# Antibody Fv variants against an immunity protein 40 domain-containing protein

The target is an immunity protein 40 domain-containing protein from Moraxellaceae: MPIELIQDFFVLCNDEKILILGGDIYEKLQDGQFVATYDNWYYEGYNFSESIEMANIYLNKLNEENLYVSFILNN

The starting antibody Fv, numbered sequentially along each chain, is: VH: EVQLVQSGAEVKKPGESLKISCKGSGYTFDNSSIGWVRQMPGKGLEWMGIIWPYNSEIRYSPSFQGQVTISADKSITTAYLQWSSLKASDTAMYYCARIVPGGFEIKIYWGQGTLVTVSS VL: DIVMTQTPLSSPVTLGQPASISCRSSQSVLNRFGDTYLSWLQQRPGQPPRLLIYKVSNRASGVPDRFSGSGAGTDFTLKISRVEAEDVGVYYCMQSLGGTITFGGGTKVEIK

Predicted structure:
């Protein structure tokens, strides 16, 4: 998911009470390939609102273009 | 409570195969990596490799590439370390470690260790 | 591969006195977002390793404040302000940049 779309995803997570366990950051190269940055975060709690807040804090630290996040969700 | 429980000590002969296990509990297995560390008797820690269970991506240390096989079974929350043909030089303590991603705090949870003894 | 070099190999210390351990990386362990992936582990005799310090200077949960980490670039230091009997063991620096991990060779801390 492009990082510029995360706010719409957070609205969905809040409405559906989805727990965000963490995510991995990828960079899209000029040739369209995705390369892992190995930057990531993990949330160990059980509160869906807190998990969204932690994701938001982490992702807003990333000040680069062409970044994509792969979220890890709890069922 | 996060726990990593490793399989029991092994006494083997050169040339035998071996598969040791690391069972995780108290966390979502898919969203953390599992690493393997060797410690030869009286020696330091050596990174062997890591698996990300959610996509089965594996990365080996160059020293261990082709020497061991790392795998995981998500359905029983277990990671594995495997040799097809043991050598006496494989005698060591083997630890698994759950590595929590470090975007904020880095956390590492260790198994209790599995002692592998390879002698004729 | 990033090589981690520790000094000294052994650090015998009088109880209650400070200890200092150095670690040098063969290249930068700073990621593209400004974090330095340098950690310190403790291994007490007969036990698994334990994370003490992550990202240069941050104490892991439950680690006493007598442990402190510092450094920049490729040069890093772990300090124990007042060595206690429970601090006996081997200390390792560790880098974890870019999905790779390497350990220093270890420094044995013992009471003389």

All structures, and every gain, loss or lack of change in binding, are computed rather than measured.

## Round 1

Heavy P101M and G103N, with light G99A, are predicted to be damaging relative to the starting design, which serves as the reference. In its CDR-H3, heavy Pro101 rests against target Asn40, Trp41 and Tyr42, while the heavy Gly103 backbone hydrogen-bonds to target Lys61 and the Asn40 backbone. Light Gly99 only grazes target Tyr38. The variant cannot be placed reliably, so its contacts are unknown, and it is set aside.

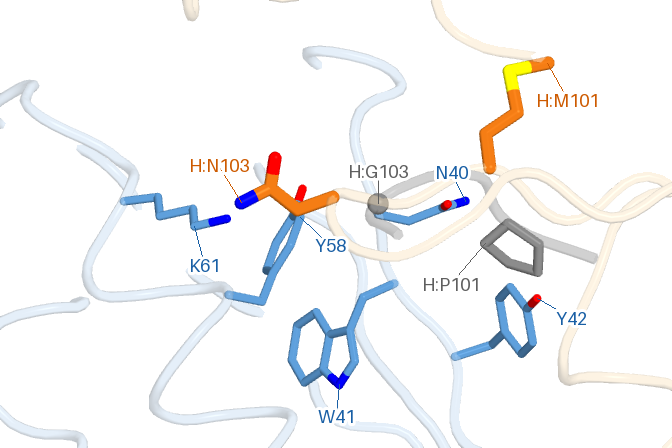
Heavy G103N and P101M, with old side chains gray, new ones orange, and target Asn40, Trp41, Tyr42, Tyr58 and Lys61 blue. In every panel, a dashed line is a polar contact in that particular model; the text goes by what most predictions agree on, which may be fewer bonds.

## Round 2

With heavy T28Y and Y54H, the design is expected to be a stronger binder than the reference. Both original residues make only marginal contact. In CDR-H1, heavy Tyr28 spreads across target Leu19, Leu21, Tyr46 and Asn74, hydrogen-bonding to the last. In CDR-H2, heavy His54 hydrogen-bonds to target Asp24 and lies against Ile72, a mixed polar and greasy site that plausibly suits imidazole. Heavy Asn31 moves its hydrogen bond from target Tyr42 to the Tyr43 backbone. Either replacement could supply the gain, and both carry forward.

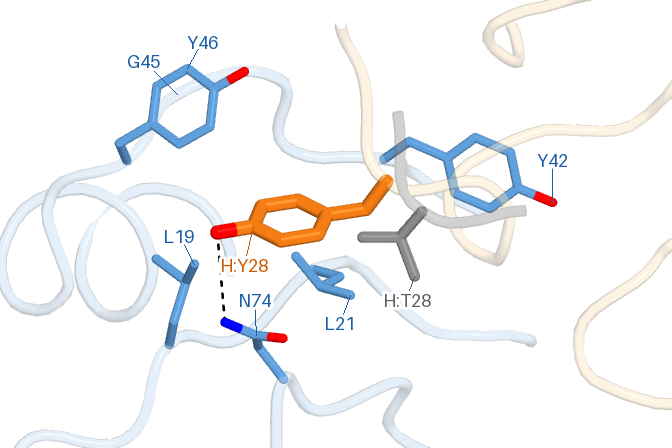
Heavy T28Y with target Leu19, Leu21, Tyr42, Tyr46 and Asn74.

## Round 3

Heavy E57D and light G98Q are predicted to be tolerated, leaving binding about level. The shorter heavy Asp57 keeps the hydrogen bond to target Tyr38 but gives up glutamate's packing there. Light Gln98, in CDR-L3, stays at the fringe, near target Thr37 and Tyr38. The reference is unchanged.

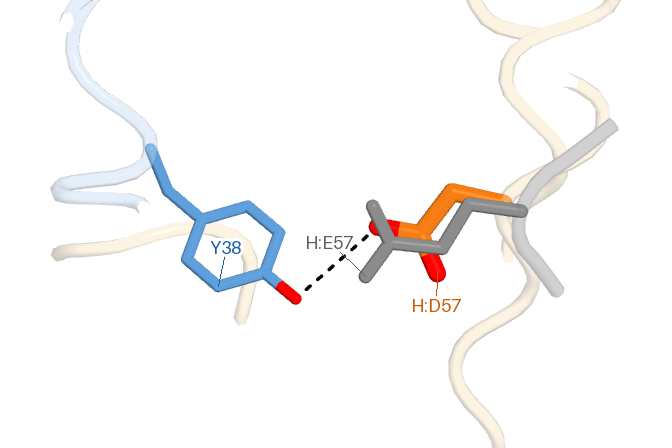
Heavy E57D with target Tyr38.

## Round 4

The variant carrying heavy R59G and F104A underperforms the reference in silico. Heavy Phe104 nestles between target Trp41, on a strand, and the helical Met54, Ile57 and Tyr58. Alanine is too small to cover this hydrophobic patch, and neighboring heavy Gly103 loses its bond to target Lys61. Heavy Gly59 also forfeits arginine's contact with target Tyr38. Either loss may contribute, and neither replacement is kept.

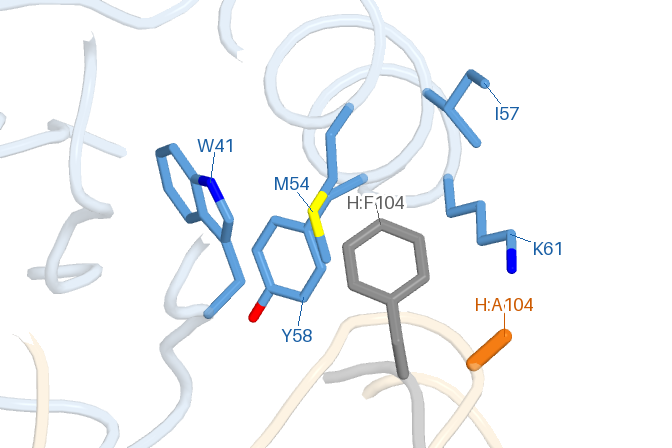
Heavy F104A with target Trp41, Met54, Ile57, Tyr58 and Lys61.

## Round 5

Pairing heavy F104W with light R32D gives a design predicted to bind far worse than the reference, which stands. No dependable bound arrangement emerges, so any explanation rests on the old contacts. Light Arg32, in CDR-L1, forms salt bridges with target Glu27 and Glu64, which would probably repel aspartate. Tryptophan may also be too bulky for the site of heavy Phe104.

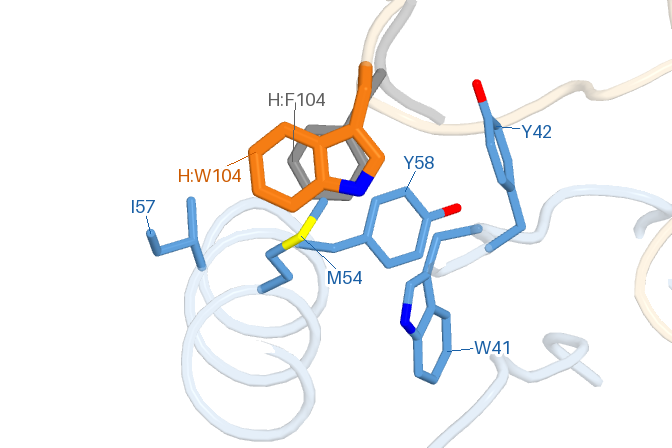
Heavy F104W with target Trp41, Tyr42, Met54, Ile57 and Tyr58.

## Round 6

Heavy N31D and light Y37H together are predicted to be damaging and are dropped. In the reference, heavy Asn31 touches target Leu21 and Tyr42 and hydrogen-bonds to the Tyr43 backbone, while light Tyr37 skims target Asp39. Added negative charge may be unwelcome on this acidic target, but the variant's placement is too uncertain to show a cause.

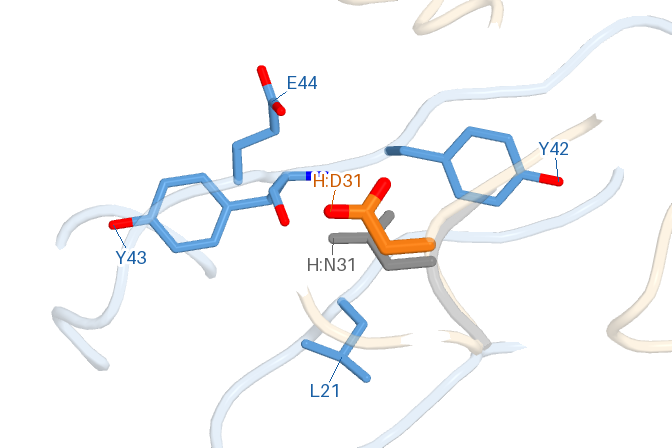
Heavy N31D with target Leu21, Tyr42, Tyr43 and Glu44.

## Round 7

A design combining heavy V100L and P101I with light N31S outperforms the reference in silico and succeeds it. Heavy Leu100 reaches target Tyr42 as well as Glu44, which valine already meets. Heavy Ile101 trades proline's packing for a backbone hydrogen bond to target Asn40; unlike proline, it has an amide hydrogen to donate. Light Ser31 loses asparagine's bond to target Asp39. A better fit along the target strand may outweigh that loss, although no replacement is tested alone.

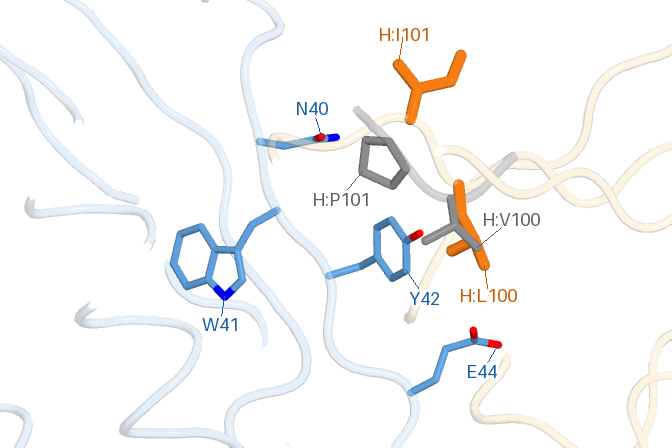
Heavy P101I and V100L with target Asn40, Trp41, Tyr42 and Glu44.

## Round 8

With heavy G102T and light F33M, the design is expected to be a much weaker binder. Heavy Thr102 and Ile101 bond to the target Tyr42 backbone, while heavy Ile101 and Gly103 release target Asn40 and heavy Phe104 leaves target Trp41, suggesting a displaced loop. Light Met33 keeps target Leu62 but exchanges phenylalanine's contacts with Ile25, Asp39, Glu64 and Leu67 for Tyr58 and Lys61. The reference is retained.

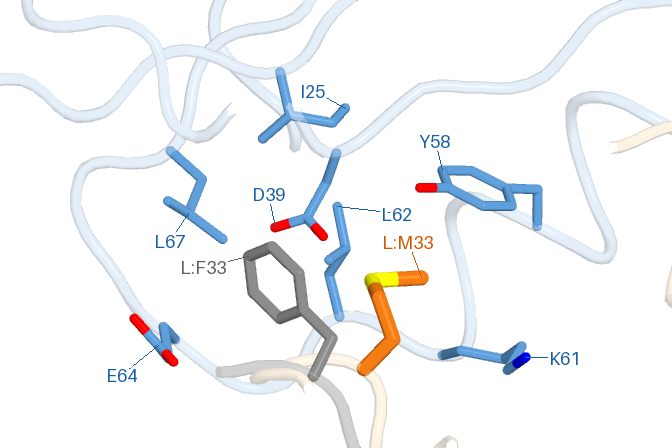
Light F33M with target Ile25, Asp39, Tyr58, Lys61, Leu62, Glu64 and Leu67.

## Round 9

The heavy N31H and light R32K variant is predicted to bind worse and is not kept. Heavy His31 preserves the bond to the target Tyr43 backbone, adds another to the Leu21 backbone and reaches Tyr42 and Glu44. However, heavy Tyr28 slips off target Leu19 and Tyr46, and light Lys32 pairs with target Glu27 but no longer Glu64. Arginine's broad charged group may span these carboxylates better.

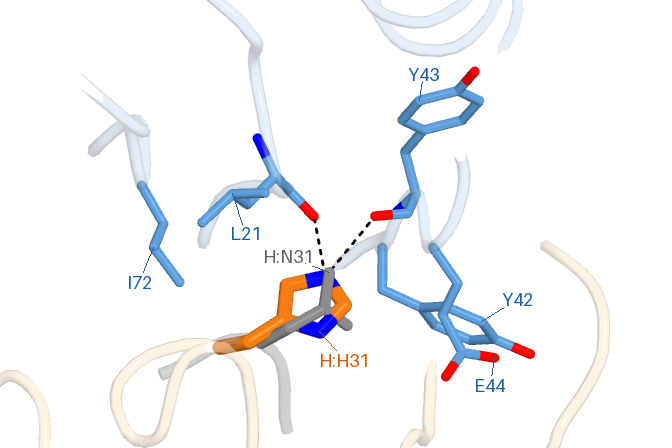
Heavy N31H with target Leu21, Tyr42, Tyr43, Glu44 and Ile72.

## Round 10

Heavy L100G with F104P underperforms in silico, leaving the reference in place. Heavy Gly100 offers a backbone hydrogen bond to target Tyr42 instead of leucine's packing. Heavy Pro104 retains target Met54 and Tyr58 but misses Trp41 and Ile57. Hydrogen bonds also shift elsewhere, with heavy Ile101 releasing target Asn40. The new polar contacts apparently cannot repay these losses.

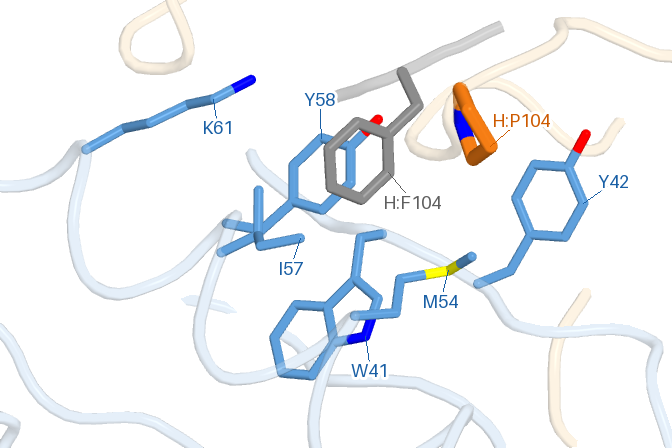
Heavy F104P with target Trp41, Met54, Ile57 and Tyr58.

## Round 11

Heavy Y28I and I101N are predicted to be advantageous, and both enter the reference. Heavy Ile28 holds target Leu21 and Tyr46 while giving up tyrosine's contacts with Leu19 and Asn74. Heavy Asn101 makes the same backbone bond to target Asn40 as isoleucine. The contacts do not explain this gain.

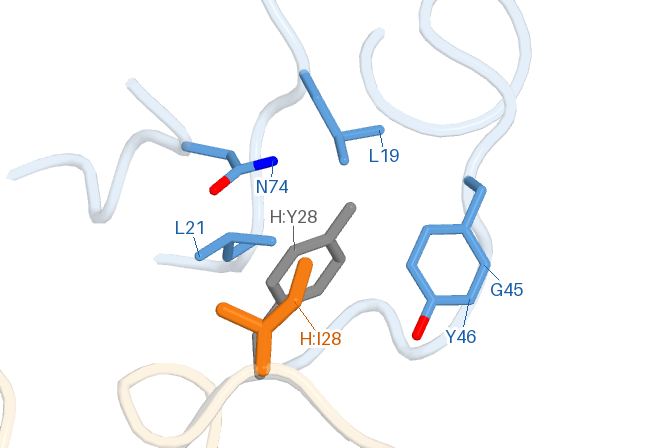
Heavy Y28I with target Leu19, Leu21, Tyr46 and Asn74.

## Round 12

Carrying heavy I28L and E57D with light S31F, the design is predicted to bind far worse and is discarded. Heavy Leu28 keeps target Leu21 but swaps Tyr46 for Asn74. Heavy Asp57 loses glutamate's hold on target Tyr38, while light Phe31 adds bulk against target Thr37 and Asp39, where serine makes little contact. Because heavy E57D is tolerated in round 3, the other replacements are likelier causes, though the background differs.

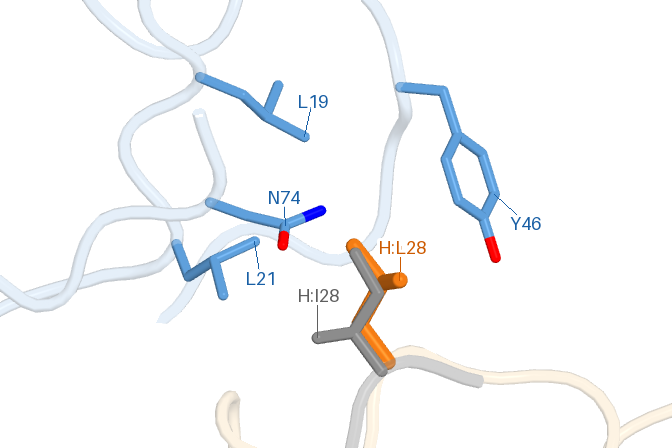
Heavy I28L with target Leu19, Leu21, Tyr46 and Asn74.

## Round 13

Heavy I28T with light G99K yields what is expected to be a weaker binder, so the reference holds. The smaller, more polar heavy Thr28 meets target Leu21 but not Tyr46. Light Lys99 settles against target Tyr38, which glycine hardly reaches; Tyr38 gains a bond from heavy Arg59 and loses packing from heavy Glu57. Reduced hydrophobic contact or this rearrangement could be responsible.

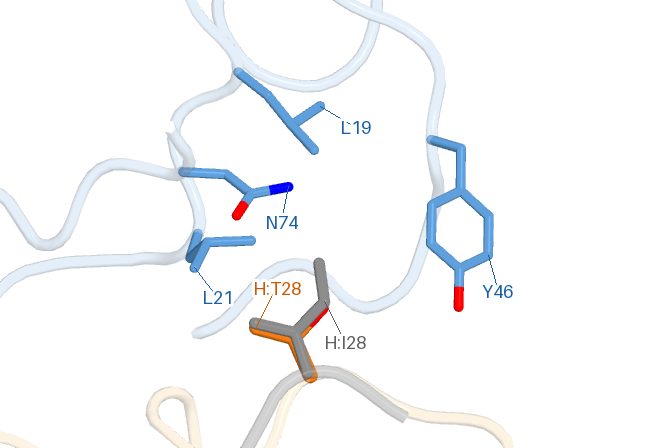
Heavy I28T with target Leu19, Leu21, Tyr46 and Asn74.

## Round 14

Heavy G102T and F104Y are predicted to be severely damaging and are rejected. Heavy Tyr104 retains only target Met54 from the hydrophobic patch, which may accommodate a hydroxyl poorly. Heavy Thr102 makes only glancing contacts, while the backbones of heavy Asn101 and Gly103 lose their bonds to target Asn40. The similar shift in round 8 suggests that threonine here disturbs a loop shape that glycine permits.

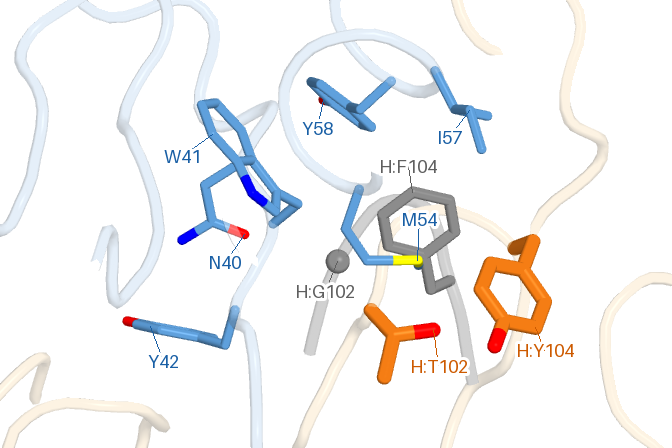
Heavy F104Y and G102T with target Asn40, Trp41, Tyr42, Met54, Ile57 and Tyr58.

## Round 15

The combination of heavy G26F, W52F and E57F underperforms the reference in silico and goes no further. Heavy Phe26 and Phe52 lose even the faint contacts of their predecessors. Heavy Phe57 lies against target Tyr38 without glutamate's hydrogen bond. Indirect effects may matter too, since heavy Ile28 leaves target Leu21 and Tyr46, and heavy Tyr109 releases target Glu44.

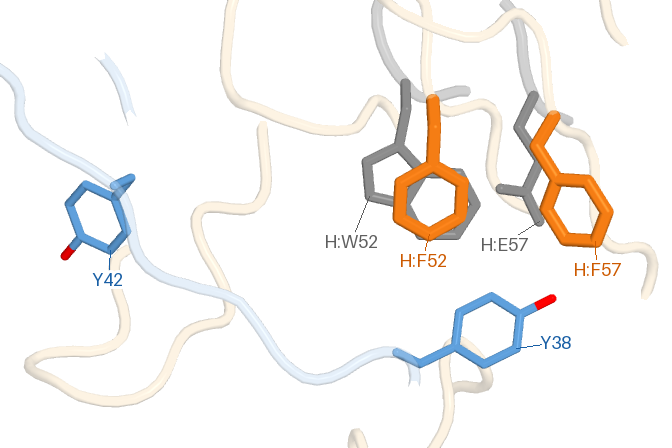
Heavy E57F and W52F with target Tyr38 and Tyr42.

## Round 16

With heavy N101M and F104L, the design is predicted to bind worse, and the reference stays. Heavy Met101 preserves the backbone bond to target Asn40. Heavy Leu104 reaches only Tyr58 of the target's hydrophobic patch, and heavy Ile28 loses target Tyr46. Hydrophobicity alone seems no substitute for phenylalanine's broad, flat ring.

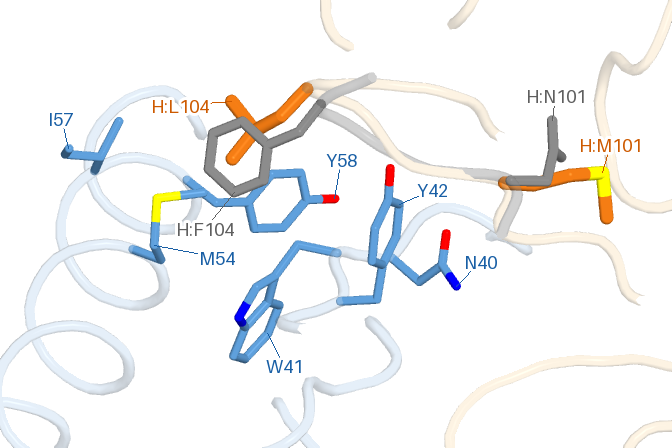
Heavy F104L and N101M with target Asn40, Trp41, Met54, Ile57 and Tyr58.

## Round 17

The heavy S32I and H54N variant is expected to be a far weaker binder and is not adopted. Heavy Ile32, like serine, only brushes target Tyr42. Heavy Asn54 loses histidine's hydrogen bond to target Asp24 and its contact with Ile72, perhaps through shorter reach. Heavy Asn101 also releases target Asn40, so the damage may extend beyond CDR-H2.

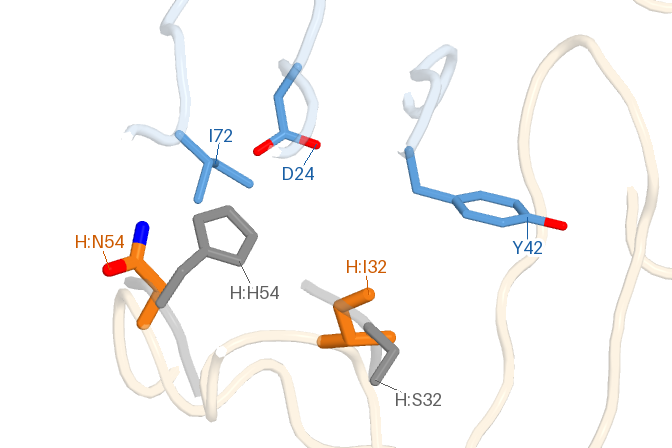
Heavy H54N and S32I with target Asp24, Tyr42 and Ile72.

## Round 18

Heavy D30M with E57S performs about as well as the reference in silico. Heavy Met30 leans on target Leu21, which aspartate scarcely meets, while heavy Ser57 lets go of target Tyr38. The effects may cancel, or both may be small. Neither replacement carries forward.

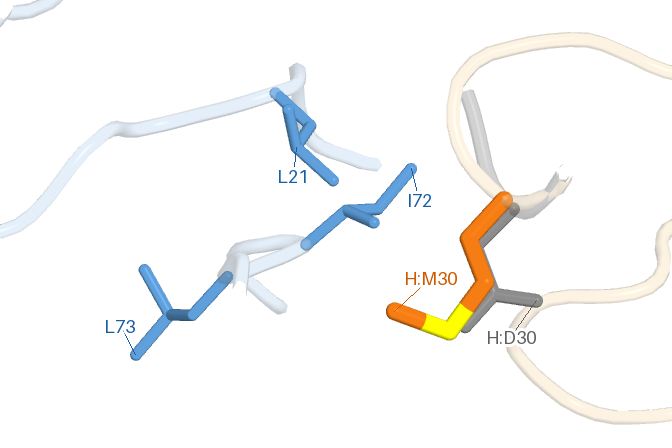
Heavy D30M with target Leu21, Ile72 and Leu73.

## The resulting design and what the predictions favor

The best design overall is the reference established in round 11: VH: EVQLVQSGAEVKKPGESLKISCKGSGYIFDNSSIGWVRQMPGKGLEWMGIIWPHNSEIRYSPSFQGQVTISADKSITTAYLQWSSLKASDTAMYYCARILNGGFEIKIYWGQGTLVTVSS VL: DIVMTQTPLSSPVTLGQPASISCRSSQSVLSRFGDTYLSWLQQRPGQPPRLLIYKVSNRASGVPDRFSGSGAGTDFTLKISRVEAEDVGVYYCMQSLGGTITFGGGTKVEIK

It differs from the start by heavy T28I, Y54H, V100L and P101N and light N31S. It is predicted to bind far better than the start, with moderate confidence in the modelled interface.

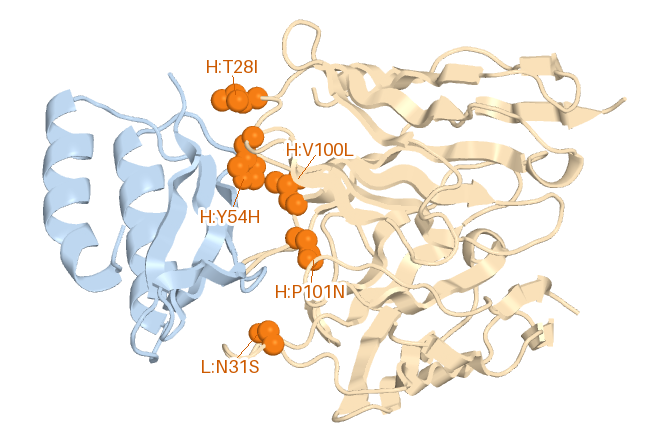
The final complex, with the target pale blue, the binder pale orange and side chains that differ from the start as orange spheres.

Because replacements are tested in groups, preferences at single positions are inferences. The predictions favor a CDR-H3 that follows the target strand from Asn40 to Tyr42, with leucine at heavy 100, glycines at heavy 102 and 103, and a backbone able to hydrogen-bond at heavy 101. Heavy Phe104 covers target Trp41 and the adjacent helix, and every variant replacing it is predicted to bind worse.

Around this center, the predictions favor hydrophobic heavy Ile28 against target Leu21 and Tyr46, neutral heavy Asn31 at the target Tyr43 backbone, and heavy His54 beside target Asp24 and Ile72. Aromatic light Phe33 covers target Leu62 and Leu67. Positive side chains meet the acids: light Arg32 at target Glu27 and Glu64, and the unvaried heavy Arg98 and Lys107 at target Glu44. Heavy 57 appears more permissive. The changes to avoid are those that shrink or reshape heavy Phe104, add a branched side chain at heavy 102, remove heavy His54's contacts, or point negative charge at the target's glutamates.